# Designing a nanobody against Arabidopsis SSL2

Target, STRICTOSIDINE SYNTHASE-LIKE 2 (SSL2) from Arabidopsis thaliana: EGPKHGGESMLTVQIPDFRLIPTTGALGPESFVFDFFGDGPYTGLSDGRIVKWLANESRWIDFAVTTSAREGCEGPHEHQRTEHVCGRPLGLAFDKSTGDLYIADAYMGLLKVGPTGGVATQVLPRELNEALRFTNSLDINPRTGVVYFTDSSSVYQRRNYIGAMMSGDKTGRLMKYDNTKQVTTLLSNLAFVNGVALSQNGDYLLVVETAMCRILRYWLNETSVKSQSHDNYEIFAEGLPGFPDNIKRSPRGGFWVGLNTKHSKLTKFAMSNAWLGRAALGLPVDWMKVHSVWARYNGNGMAVRLSEDSGVILEVFEGKNENKWISISEVEEKDGTLWVGSVNTPFAGMYKI

Starting nanobody: QVQLVETGGGLVQPGGSLRLSCTASGFTFDDYAMNWVRQAPGKGLEWLSGISGNSGSISYADSVKGRFTISRDNAKNTLYLQMNSLQPDDTAVYFCAKDSYYDFWSGYLDYWGQGTQVTVSS

Structure prediction before any mutation:
């Protein structure tokens, strides 16, 4: 865990060449993807739009929306109160064979839109798509087109995420959608399942369990099975220094994981005693406000790059002073640049390494 | 009831300066970060700057860094934006926005003012 593991050292990334890039008209550029031309990134925003960065013009353009009902969605208002109507795109991935963008929208389910953008449409049959209560993340095998995606909870929508964190809910699922047009559940009983990332060779998935502060490895090939468990999975990383969100493969090897909030002794105690969370939810307390006050003193968003072989921390991204992030949802690394996101900031971070 | 009222907009020549003010009421002002956001004609919203509740953390968008200065006076429940070296591209409606958290990087903008027009023209 520390910087003295074998021949590897943990590095704290200090990046002096950076920009904070405002998002146009909304908040929460929390995930990023580039298209197969290398253009972008694309990101989903708090008003249900997906926008594309035009690097040569230094601006965002509208690319897609996750619902056709746009009245009251854009402009200055409290976007978190309208997400369930306007959509909230959280995960993005391109299918390289078609150029289609697949979207995990927290409220609208698994969607896709063609390479020219527009209004996204449901991928799954209506009944199956409606069973997705909190669609969070996805990744796509570029060789096969198989879509892997997560539903964080079948009980709690994103607008009620504190329940998914505190109640002991284990209704999260990891699923796939493939060329048979079937949805297959790969893992069930997950605690606030979040990011998912395919390995370089397509032989396993890494899957984040936010409420357990851990990452699981799910083997996709029976010849690669390393566990005798019924569900073909093992713990890849645990005891992370914060609550993990999205996970993305790094072109330098390993995986970046956004960590929304560092642990404290209090949060570690609460996580070890799930009944305390359930009891706390029964109190007439605004836990979002309690967390916001607590975060003023302790909030320190970070991201870690994990070794693909061992799950140990190779690098730490953590801002200081004027570059401090209270929470980080994702780091997307491309061409020597780290794109850093959060669920609620009015900007994305662009850090050249 | 949360209210944010922007003042100080107007017409100014290129290279000129303006100071915007935002008077806040209905909440404990120094408990929350405050932000400035603008909207140019035919464009989306652009975040410009944020300042933490105690002014300990301040950040600027690249487009305004070095020209604009954010500040707050917690005794007067007032947020300020000093804008220098204004250019025609700075023409926009400027909004004051309250953050839901103490620091502007982790929250969302839960309350907005009505905005004040700034026009930079010769």
């Amino acid at each position: 865990e520390g910087p003295k593991h074998g021949g590897e050292s943990m590095l704290t990334v200090q990046i002096p060449d950076f920009r904070l890039i405002p998002t146009t008209g909304a908040l929460g550029p929390e995930s990023f993807v580039f298209d197969f031309f290398g253009d972008g990134p694309y990101t989903g925003l708090s008003d249900g739009r997906i926008v594309k960065w035009l690097a040569n013009e230094s601006r965002w353009i509208d690319f897609a929306v996750t619902t056709s009902a746009r009245e009251g969605c854009e402009g200055p208002h409290e976007h978190q109160r309208t997400e369930h109507v306007c959509g909230r795109p959280l995960g993005l991935a391109f299918d390289k064979s078609t150029g289609d963008l697949y979207i995990a929208d927290a409220y609208m389910g698994l969607l896709k839109v063609g390479p020219t953008g527009g209004v996204a449409t449901q991928v799954l049959p209506r009944e199956l798509n409606e069973a997705l209560r909190f669609t969070n993340s996805l990744d796509i095998n570029p060789r096969t087109g198989v879509v892997y995606f997560t539903d964080s909870s079948s009980v709690y929508q994103r607008r009620n995420y504190i329940g998914a964190m505190m109640s002991g809910d284990k209704t999260g699922r990891l699923m796939k959608y493939d060329n048979t047009k079937q949805v297959t559940t790969l893992l069930s009983n997950l605690a606030f399942v979040n990011g998912v990332a395919l390995s370089q060779n397509g032989d396993y998935l890494l899957v984040v369990e936010t409420a357990m502060c851990r990452i699981l490895r799910y083997w996709l090939n029976e010849t690669s099975v390393k566990s005798q468990s019924h569900d073909n999975y093992e713990i890849f990383a645990e005891g992370l220094p914060g609550f993990p969100d999205n996970i993305k493969r790094s072109p330098r090897g390993g995986f970046w994981v956004g960590l929304n909030t560092k642990h404290s002794k209090l949060t570690k105690f609460a996580m070890s005693n799930a009944w305390l969370g359930r009891a706390a939810l029964g109190l007439p307390v605004d836990w979002m406000k309690v967390h916001s006050v607590w975060a003023r003193y302790n909030g320190n968003g970070m991201a870690v790059r994990l070794s693909e072989d061992s799950g140990v921390i190779l690098e730490v991204f953590e801002g200081k002073n004027e570059n401090k992030w209270i929470s980080i949802s994702e780091v997307e690394e491309k061409d020597g640049t780290l794109w850093v996101g959060s669920v609620n900031t009015p900007f994305a971070g662009m850090y050249k390494i | 009831q949360v209210q944010l009222v922007e003042t100080g907009g107007g017409l100014v020549q290129p290279g000129g300066s303006l100071r915007l003010s935002c008077t806040a009421s209905g909440f404990t002002f120094d408990d929350y970060a405050m932000n400035w956001v603008r909207q140019a004609p035919g464009k989306g919203l652009e975040w410009l700057s944020g300042i933490s509740g105690n002014s300990g953390s301040i950040s600027y968008a690249d487009s305004v860094k070095g020209r604009f200065t954010i500040s707050r006076d917690n005794a007067k429940n007032t947020l300020y934006l000093q804008m220098n070296s204004l250019q025609p591209d700075d023409t926009a409606v400027y909004f004051c926005a309250k953050d839901s958290y103490y620091d502007f990087w982790s929250g969302y903008l839960d309350y907005w003012g009505q905005g004040t027009q700034v026009t930079v023209s010769s």

The SSL2 surface considered here includes an aromatic loop bearing Phe36 and Phe37, the basic residues Lys96 and Arg143, and a largely polar stretch from Leu198 to Gly202, near Pro142. All structures and outcomes are computed predictions, untested by experiment.

Numbering is sequential along each chain and follows no antibody scheme. Each trial makes substitutions in the baseline, the best nanobody so far, and is compared with it.

## The binder's CDR2 and CDR3 loops

Problem 1. The starting nanobody has no reliably predicted position on SSL2, so its contacts are unknown. What does Asp99Gly in CDR3 do?

Solution. The variant ranks as poorly as the baseline and is dropped. Removing a charge and freeing the backbone leaves the placement unresolved.

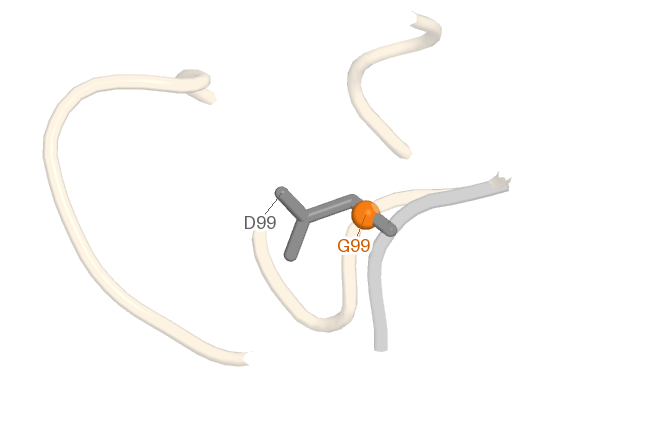
Asp99Gly, with the old side chain gray and the new residue orange; target residues, blue in close-ups, are too distant to be drawn. Throughout, dashed lines are the polar contacts of just the one model drawn; a bond that most other predictions lack is treated as absent in the text.

Problem 2. What follows from Thr7Ser in the framework, Gly50Glu in CDR2 and Leu109Met in CDR3?

Solution. Predicted binding is unchanged. The added acid and the more conservative swaps yield no dependable contacts, and none is kept.

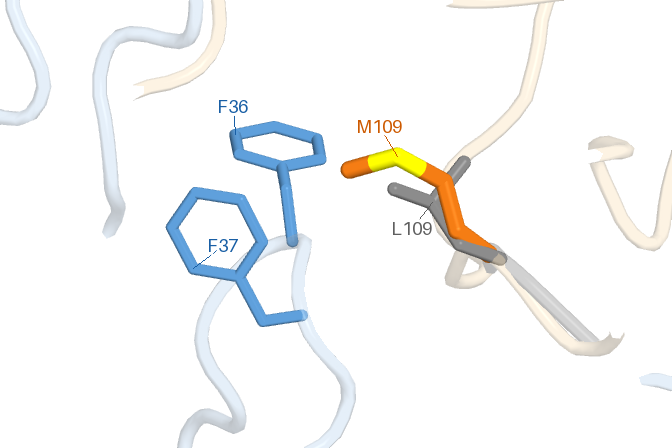
Leu109Met beside target Phe36 and Phe37, with the old binder overlaid on the new pose.

Problem 3. Ser57Asp adds a charge to CDR2, and Ser106Trp adds a large ring to CDR3. How does the pair fare?

Solution. It ranks just as poorly and is set aside. Extra aromatic surface and charge are not enough here to settle the nanobody on a site.

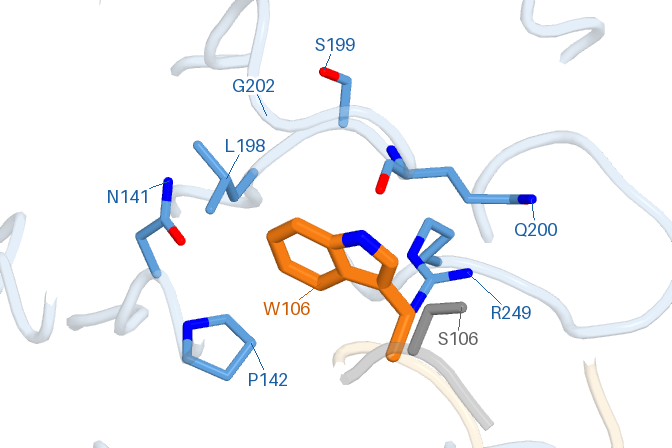
Ser106Trp among target Pro142, Leu198, Gln200 and Arg249, with the old binder overlaid on the new pose.

Problem 4. What happens when Gly50Glu, Trp105Tyr and Ser106Trp in the loops join Ala61Pro and Trp112Arg in the framework?

Solution. Predicted binding stays equally poor, with no trustworthy interface to interpret. The starting design remains the baseline.

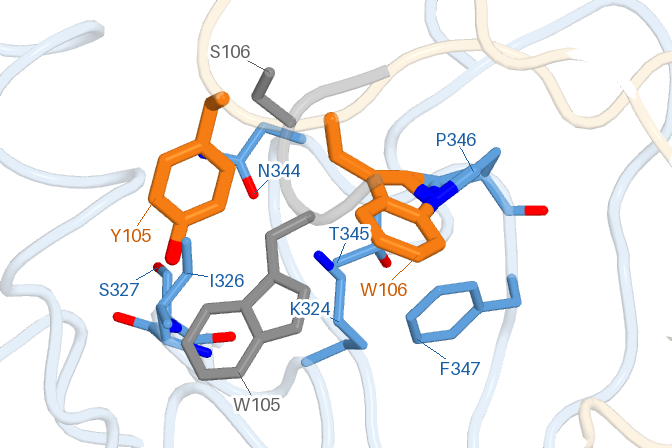
Trp105Tyr and Ser106Trp near target Ile326, Pro346 and Phe347, with the old binder overlaid on the new pose.

Problem 5. Gly50Ala adds a methyl group to CDR2. What is its effect?

Solution. The ranking is unchanged and the placement is still uncertain, so the alanine is not kept.

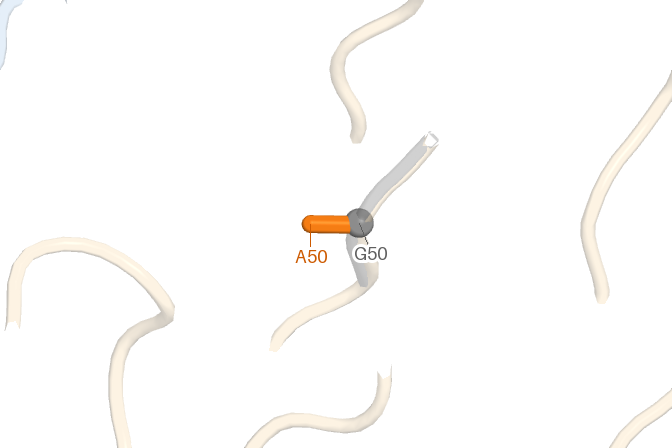
Gly50Ala, with the old binder overlaid on the new pose and no target residue near enough to draw.

Problem 6. How do Phe104Ser, Ser106Trp and Leu109Met in CDR3 fare together with framework Ala61Pro and Trp112Arg?

Solution. Predicted affinity rises sharply, and all five substitutions enter the baseline. The binder now has a defined pose. Its Trp106 lies against target Pro142, Leu198, Gln200, Asn201 and Gly202. Its Met109 rests on target Phe36 and Phe37, with a hydrogen bond between its backbone and that of Phe36. Binder Ser104 makes a backbone hydrogen bond to target Lys96, while Pro61 only grazes target Ser97 and Arg112 has no consistent contact.

A broad indole suits proline and leucine surfaces, and flexible methionine fits well against aromatic rings. Yet both have appeared before without benefit. Only Phe104Ser is new, but it is not tested alone, so the gain belongs to the combination.

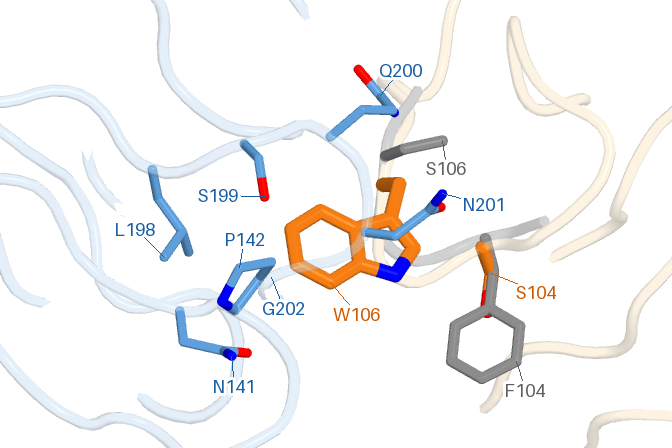
Ser106Trp and Phe104Ser near target Pro142 and Leu198 through Gly202, with the old binder overlaid on the new pose.

## Around target Lys96 and Arg143

Problem 7. Binder Trp105 in CDR3 leans on target Lys96, Pro142 and Arg143. What does Trp105Tyr do?

Solution. It is predicted to weaken binding, so tryptophan stays. Tyrosine still meets Pro142 and Arg143 but no longer Lys96. Elsewhere, binder Asn35 gains a hydrogen bond and Asp99 a salt bridge to target Lys96, and binder Trp106 bonds to the backbone of target Gln200. In this baseline, the smaller ring may give up more in packing than those polar contacts return.

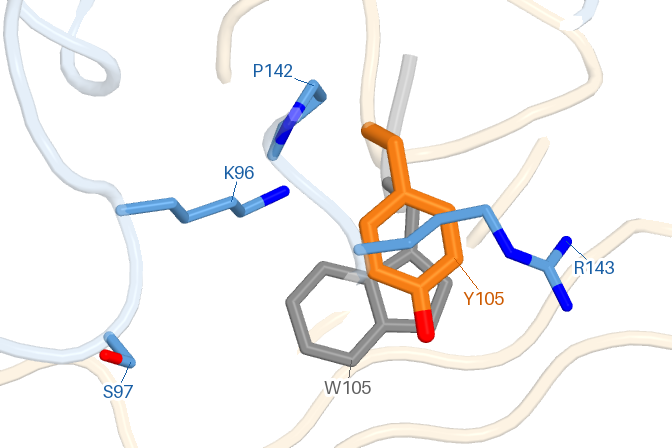
Trp105Tyr with target Lys96, Ser97, Pro142 and Arg143.

Problem 8. Neither Gly50 nor Ser59 in CDR2 consistently touches the target. What follows from Gly50Glu with Ser59Thr?

Solution. Predicted binding is improved, and both are carried forward. Glu50 forms salt bridges with target Lys96 and Arg143, and Thr59 sits against Arg143. Binder Asn35 gains a hydrogen bond to Lys96, Ser104 trades its bond to Lys96 for one to target Gln200, and Trp105 reaches target Asn141.

An acid between basic residues is a plausible reason, although the threonine's share cannot be separated. Gly50Glu brings no benefit in trials 2 and 4, perhaps because it needs the rest of the interface to position it.

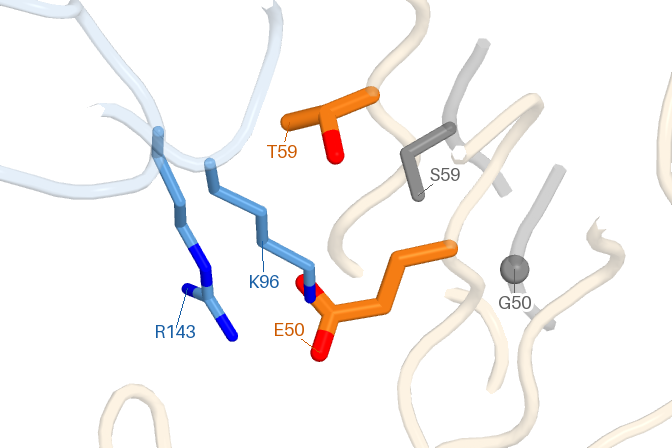
Gly50Glu and Ser59Thr with target Lys96 and Arg143.

Problem 9. Binder Glu50 pairs with target Lys96 and Arg143, and Trp105 covers target Asn141, Pro142, Arg143, Asn201 and Gly202. In CDR3, Tyr108 contacts target Phe36, Phe37, Gly38 and Lys334 and hydrogen-bonds to Asp335. How do Glu50Tyr, Trp105Ser and Tyr108His fare?

Solution. Predicted affinity falls steeply, and the baseline stands. The variant can no longer be placed reliably. Removing the acid while shrinking both aromatic side chains probably undermines several parts of the interface at once, but no single substitution can be blamed.

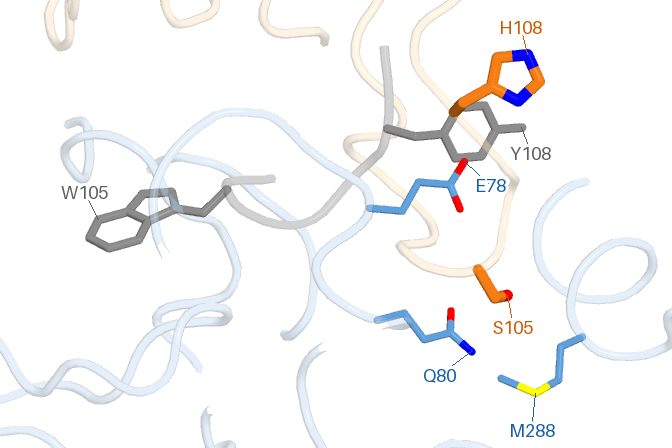
Trp105Ser and Tyr108His near target Glu78, Gln80 and Met288, with the old binder overlaid on the new pose.

Problem 10. Ser57 in CDR2 hydrogen-bonds to target Arg143, while framework Gln117 has no regular partner on SSL2. What do Ser57Asp and Gln117Leu do?

Solution. The pair ranks far worse and is discarded. Binder Asp57 and Asp103 both form salt bridges with Arg143, but Glu50 loses its own. The hydrogen bonds from binder Asn35 to target Lys96 and from Ser104 to target Gln200 also vanish, although Trp105 gains packing on target Leu198 and Gln200.

Leu117 stays out of contact, so suspicion falls on Asp57, which may compete for the arginine and crowd negative charges together. A new salt bridge has to be weighed against the network it displaces.

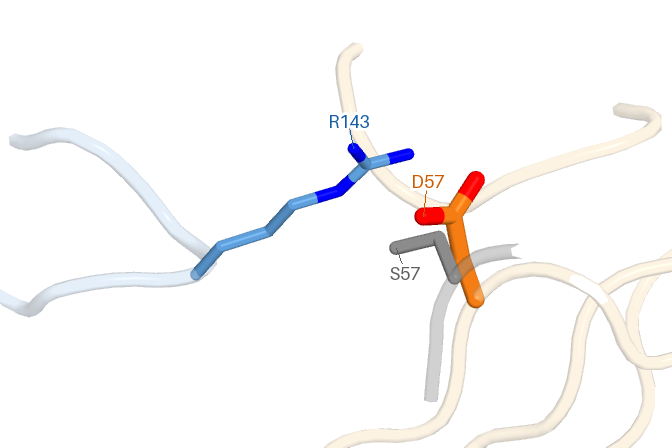
Ser57Asp with target Arg143.

## CDR3 and its surroundings

Problem 11. Ala33 in CDR1 has no lasting contact, binder Ser104 bonds to target Gln200, and Trp105 spans the target's Pro142 and Asn201 loops. What comes of Ala33Trp, Ser104Thr and Trp105Tyr?

Solution. Predicted binding is reduced, and none is kept. The pose shifts: Trp33 meets target Arg143, Thr104 bonds to the backbone of target Asn201 and Gly202, and Tyr105 moves to target Gln200 and Arg249. Other contacts form, including a salt bridge from binder Asp99 to target Lys96, but binder Ser57 and Thr59 lose Arg143, and Pro61 leaves target Ser97. The added bulk at position 33 may force a less favorable fit, though its effect is not isolated.

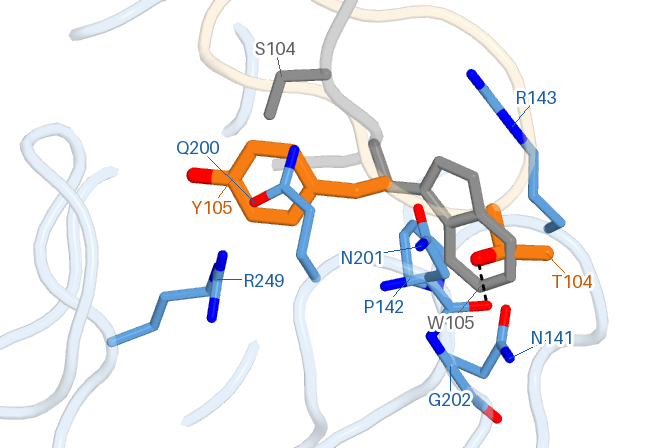
Trp105Tyr and Ser104Thr with target Asn141 through Arg143, Gln200 through Gly202, and Arg249.

Problem 12. Asp31 in CDR1 and Tyr102 in CDR3 make no persistent contact, and Tyr111 in CDR3 just brushes target Phe37. What is the effect of Asp31Ser, Tyr102Ser and Tyr111Val?

Solution. The variant ranks better and becomes the baseline. None of the new side chains holds a target contact. Binder Ser104 even loses its bond to target Gln200, and Met109 its packing on target Lys96. The contacts do not explain this gain.

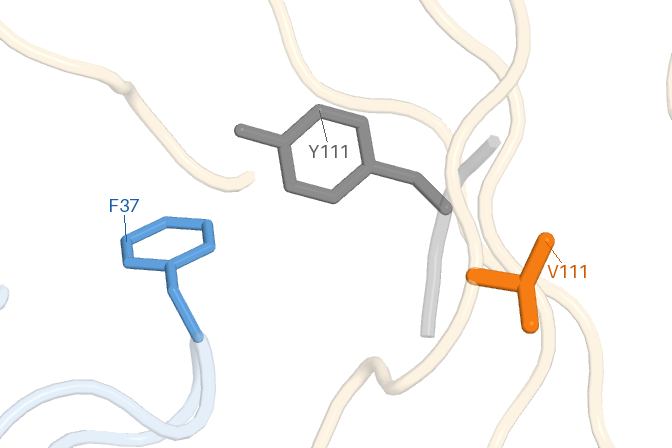
Tyr111Val with target Phe37.

Problem 13. Binder Trp105 lies across target Asn141, Pro142, Arg143, Asn201 and Gly202. How does Trp105Tyr fare on this baseline?

Solution. Predicted binding is essentially unchanged, and tryptophan is retained. Tyrosine hydrogen-bonds to Asn141 and keeps the other packing partners, while binder Tyr101 gains a hydrogen bond to target Asp335. Unlike in trial 7, the tryptophan has no Lys96 contact to lose, so the cost of this substitution seems to depend on its surroundings.

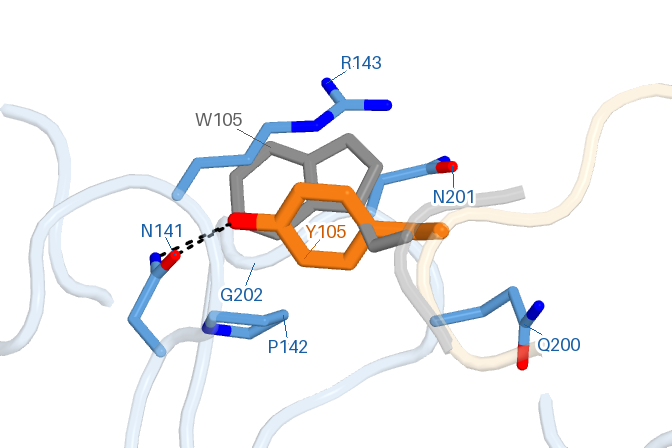
Trp105Tyr with target Asn141 through Arg143 and Gln200 through Gly202.

Problem 14. Binder Glu50 now pairs with target Lys96, and Met109 rests on target Phe36 and Phe37, with a backbone bond to Phe36. What do Glu50Tyr and Met109Leu do?

Solution. They are predicted to weaken binding greatly and are rejected. No dependable pose remains. Tyrosine cannot replace the salt bridge, and branched leucine may fit the rings less well than methionine. Both variants carrying Glu50Tyr lose their pose, which suggests that the acid matters, but both include other substitutions.

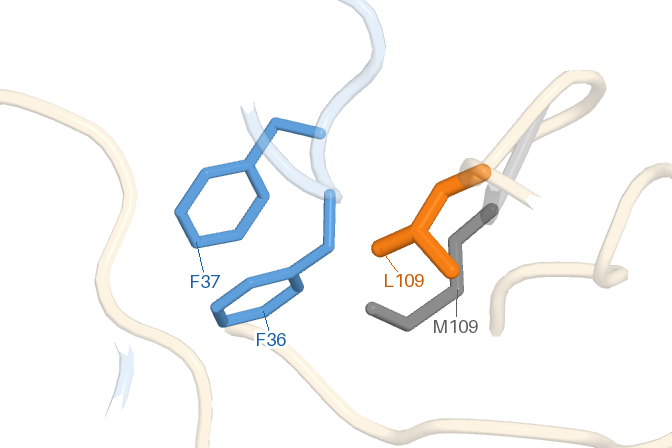
Met109Leu with target Phe36 and Phe37.

Problem 15. Binder Trp105 still spans the target's Pro142 and Asn201 loops, and framework Gln117 is out of contact. What happens with Trp105Tyr plus Gln117Leu?

Solution. The variant ranks about the same, and the baseline is kept. Tyr105 touches target Arg143, Asn201 and Gly202, binder Ser104 regains its bond to target Gln200, and Leu117 finds no steady partner. Set beside trial 13, Gln117Leu looks neutral, which supports Ser57Asp as the likely cause of the loss in trial 10.

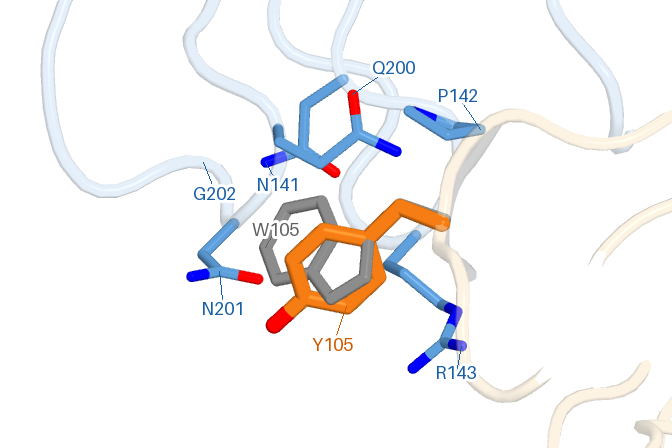
Trp105Tyr beside target Pro142, Arg143, Asn201 and Gly202.

## The whole interface

The best design comes from trial 12. It carries Asp31Ser, Gly50Glu, Ser59Thr, Ala61Pro, Tyr102Ser, Phe104Ser, Ser106Trp, Leu109Met, Tyr111Val and Trp112Arg. It ranks far better than the start, and its interface is predicted with moderate confidence.

Final nanobody: QVQLVETGGGLVQPGGSLRLSCTASGFTFDSYAMNWVRQAPGKGLEWLSEISGNSGSITYPDSVKGRFTISRDNAKNTLYLQMNSLQPDDTAVYFCAKDSYSDSWWGYMDVRGQGTQVTVSS

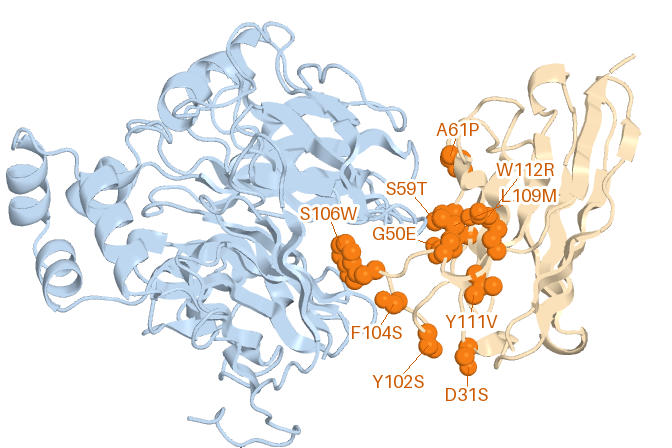
The final complex, with the target pale blue, the binder pale orange and side chains that differ from the start as orange spheres.

The predictions favor a binder that covers target Phe36 and Phe37 with hydrophobic side chains, here Tyr108 and Met109 backed by framework Val37 and Leu45. Binder Tyr108 also bonds to target Asp335, and Tyr101 rests on target Pro251. Around target Pro142 and Leu198 to Gly202, they favor large aromatics: tryptophan at binder position 106, which also bonds to the backbone of target Ser199 and Gln200, and tryptophan at 105, where tyrosine matches it only in some settings.

For the basic patch, the favored arrangement is glutamate at binder position 50 facing target Lys96, with framework Trp47 packed alongside, and a small neutral serine at 57 bonding to target Arg143. The predictions argue against another acid at 57, tyrosine at 50, and shrinking the side chains at 105 and 108 together, though each of these warnings comes from combined substitutions.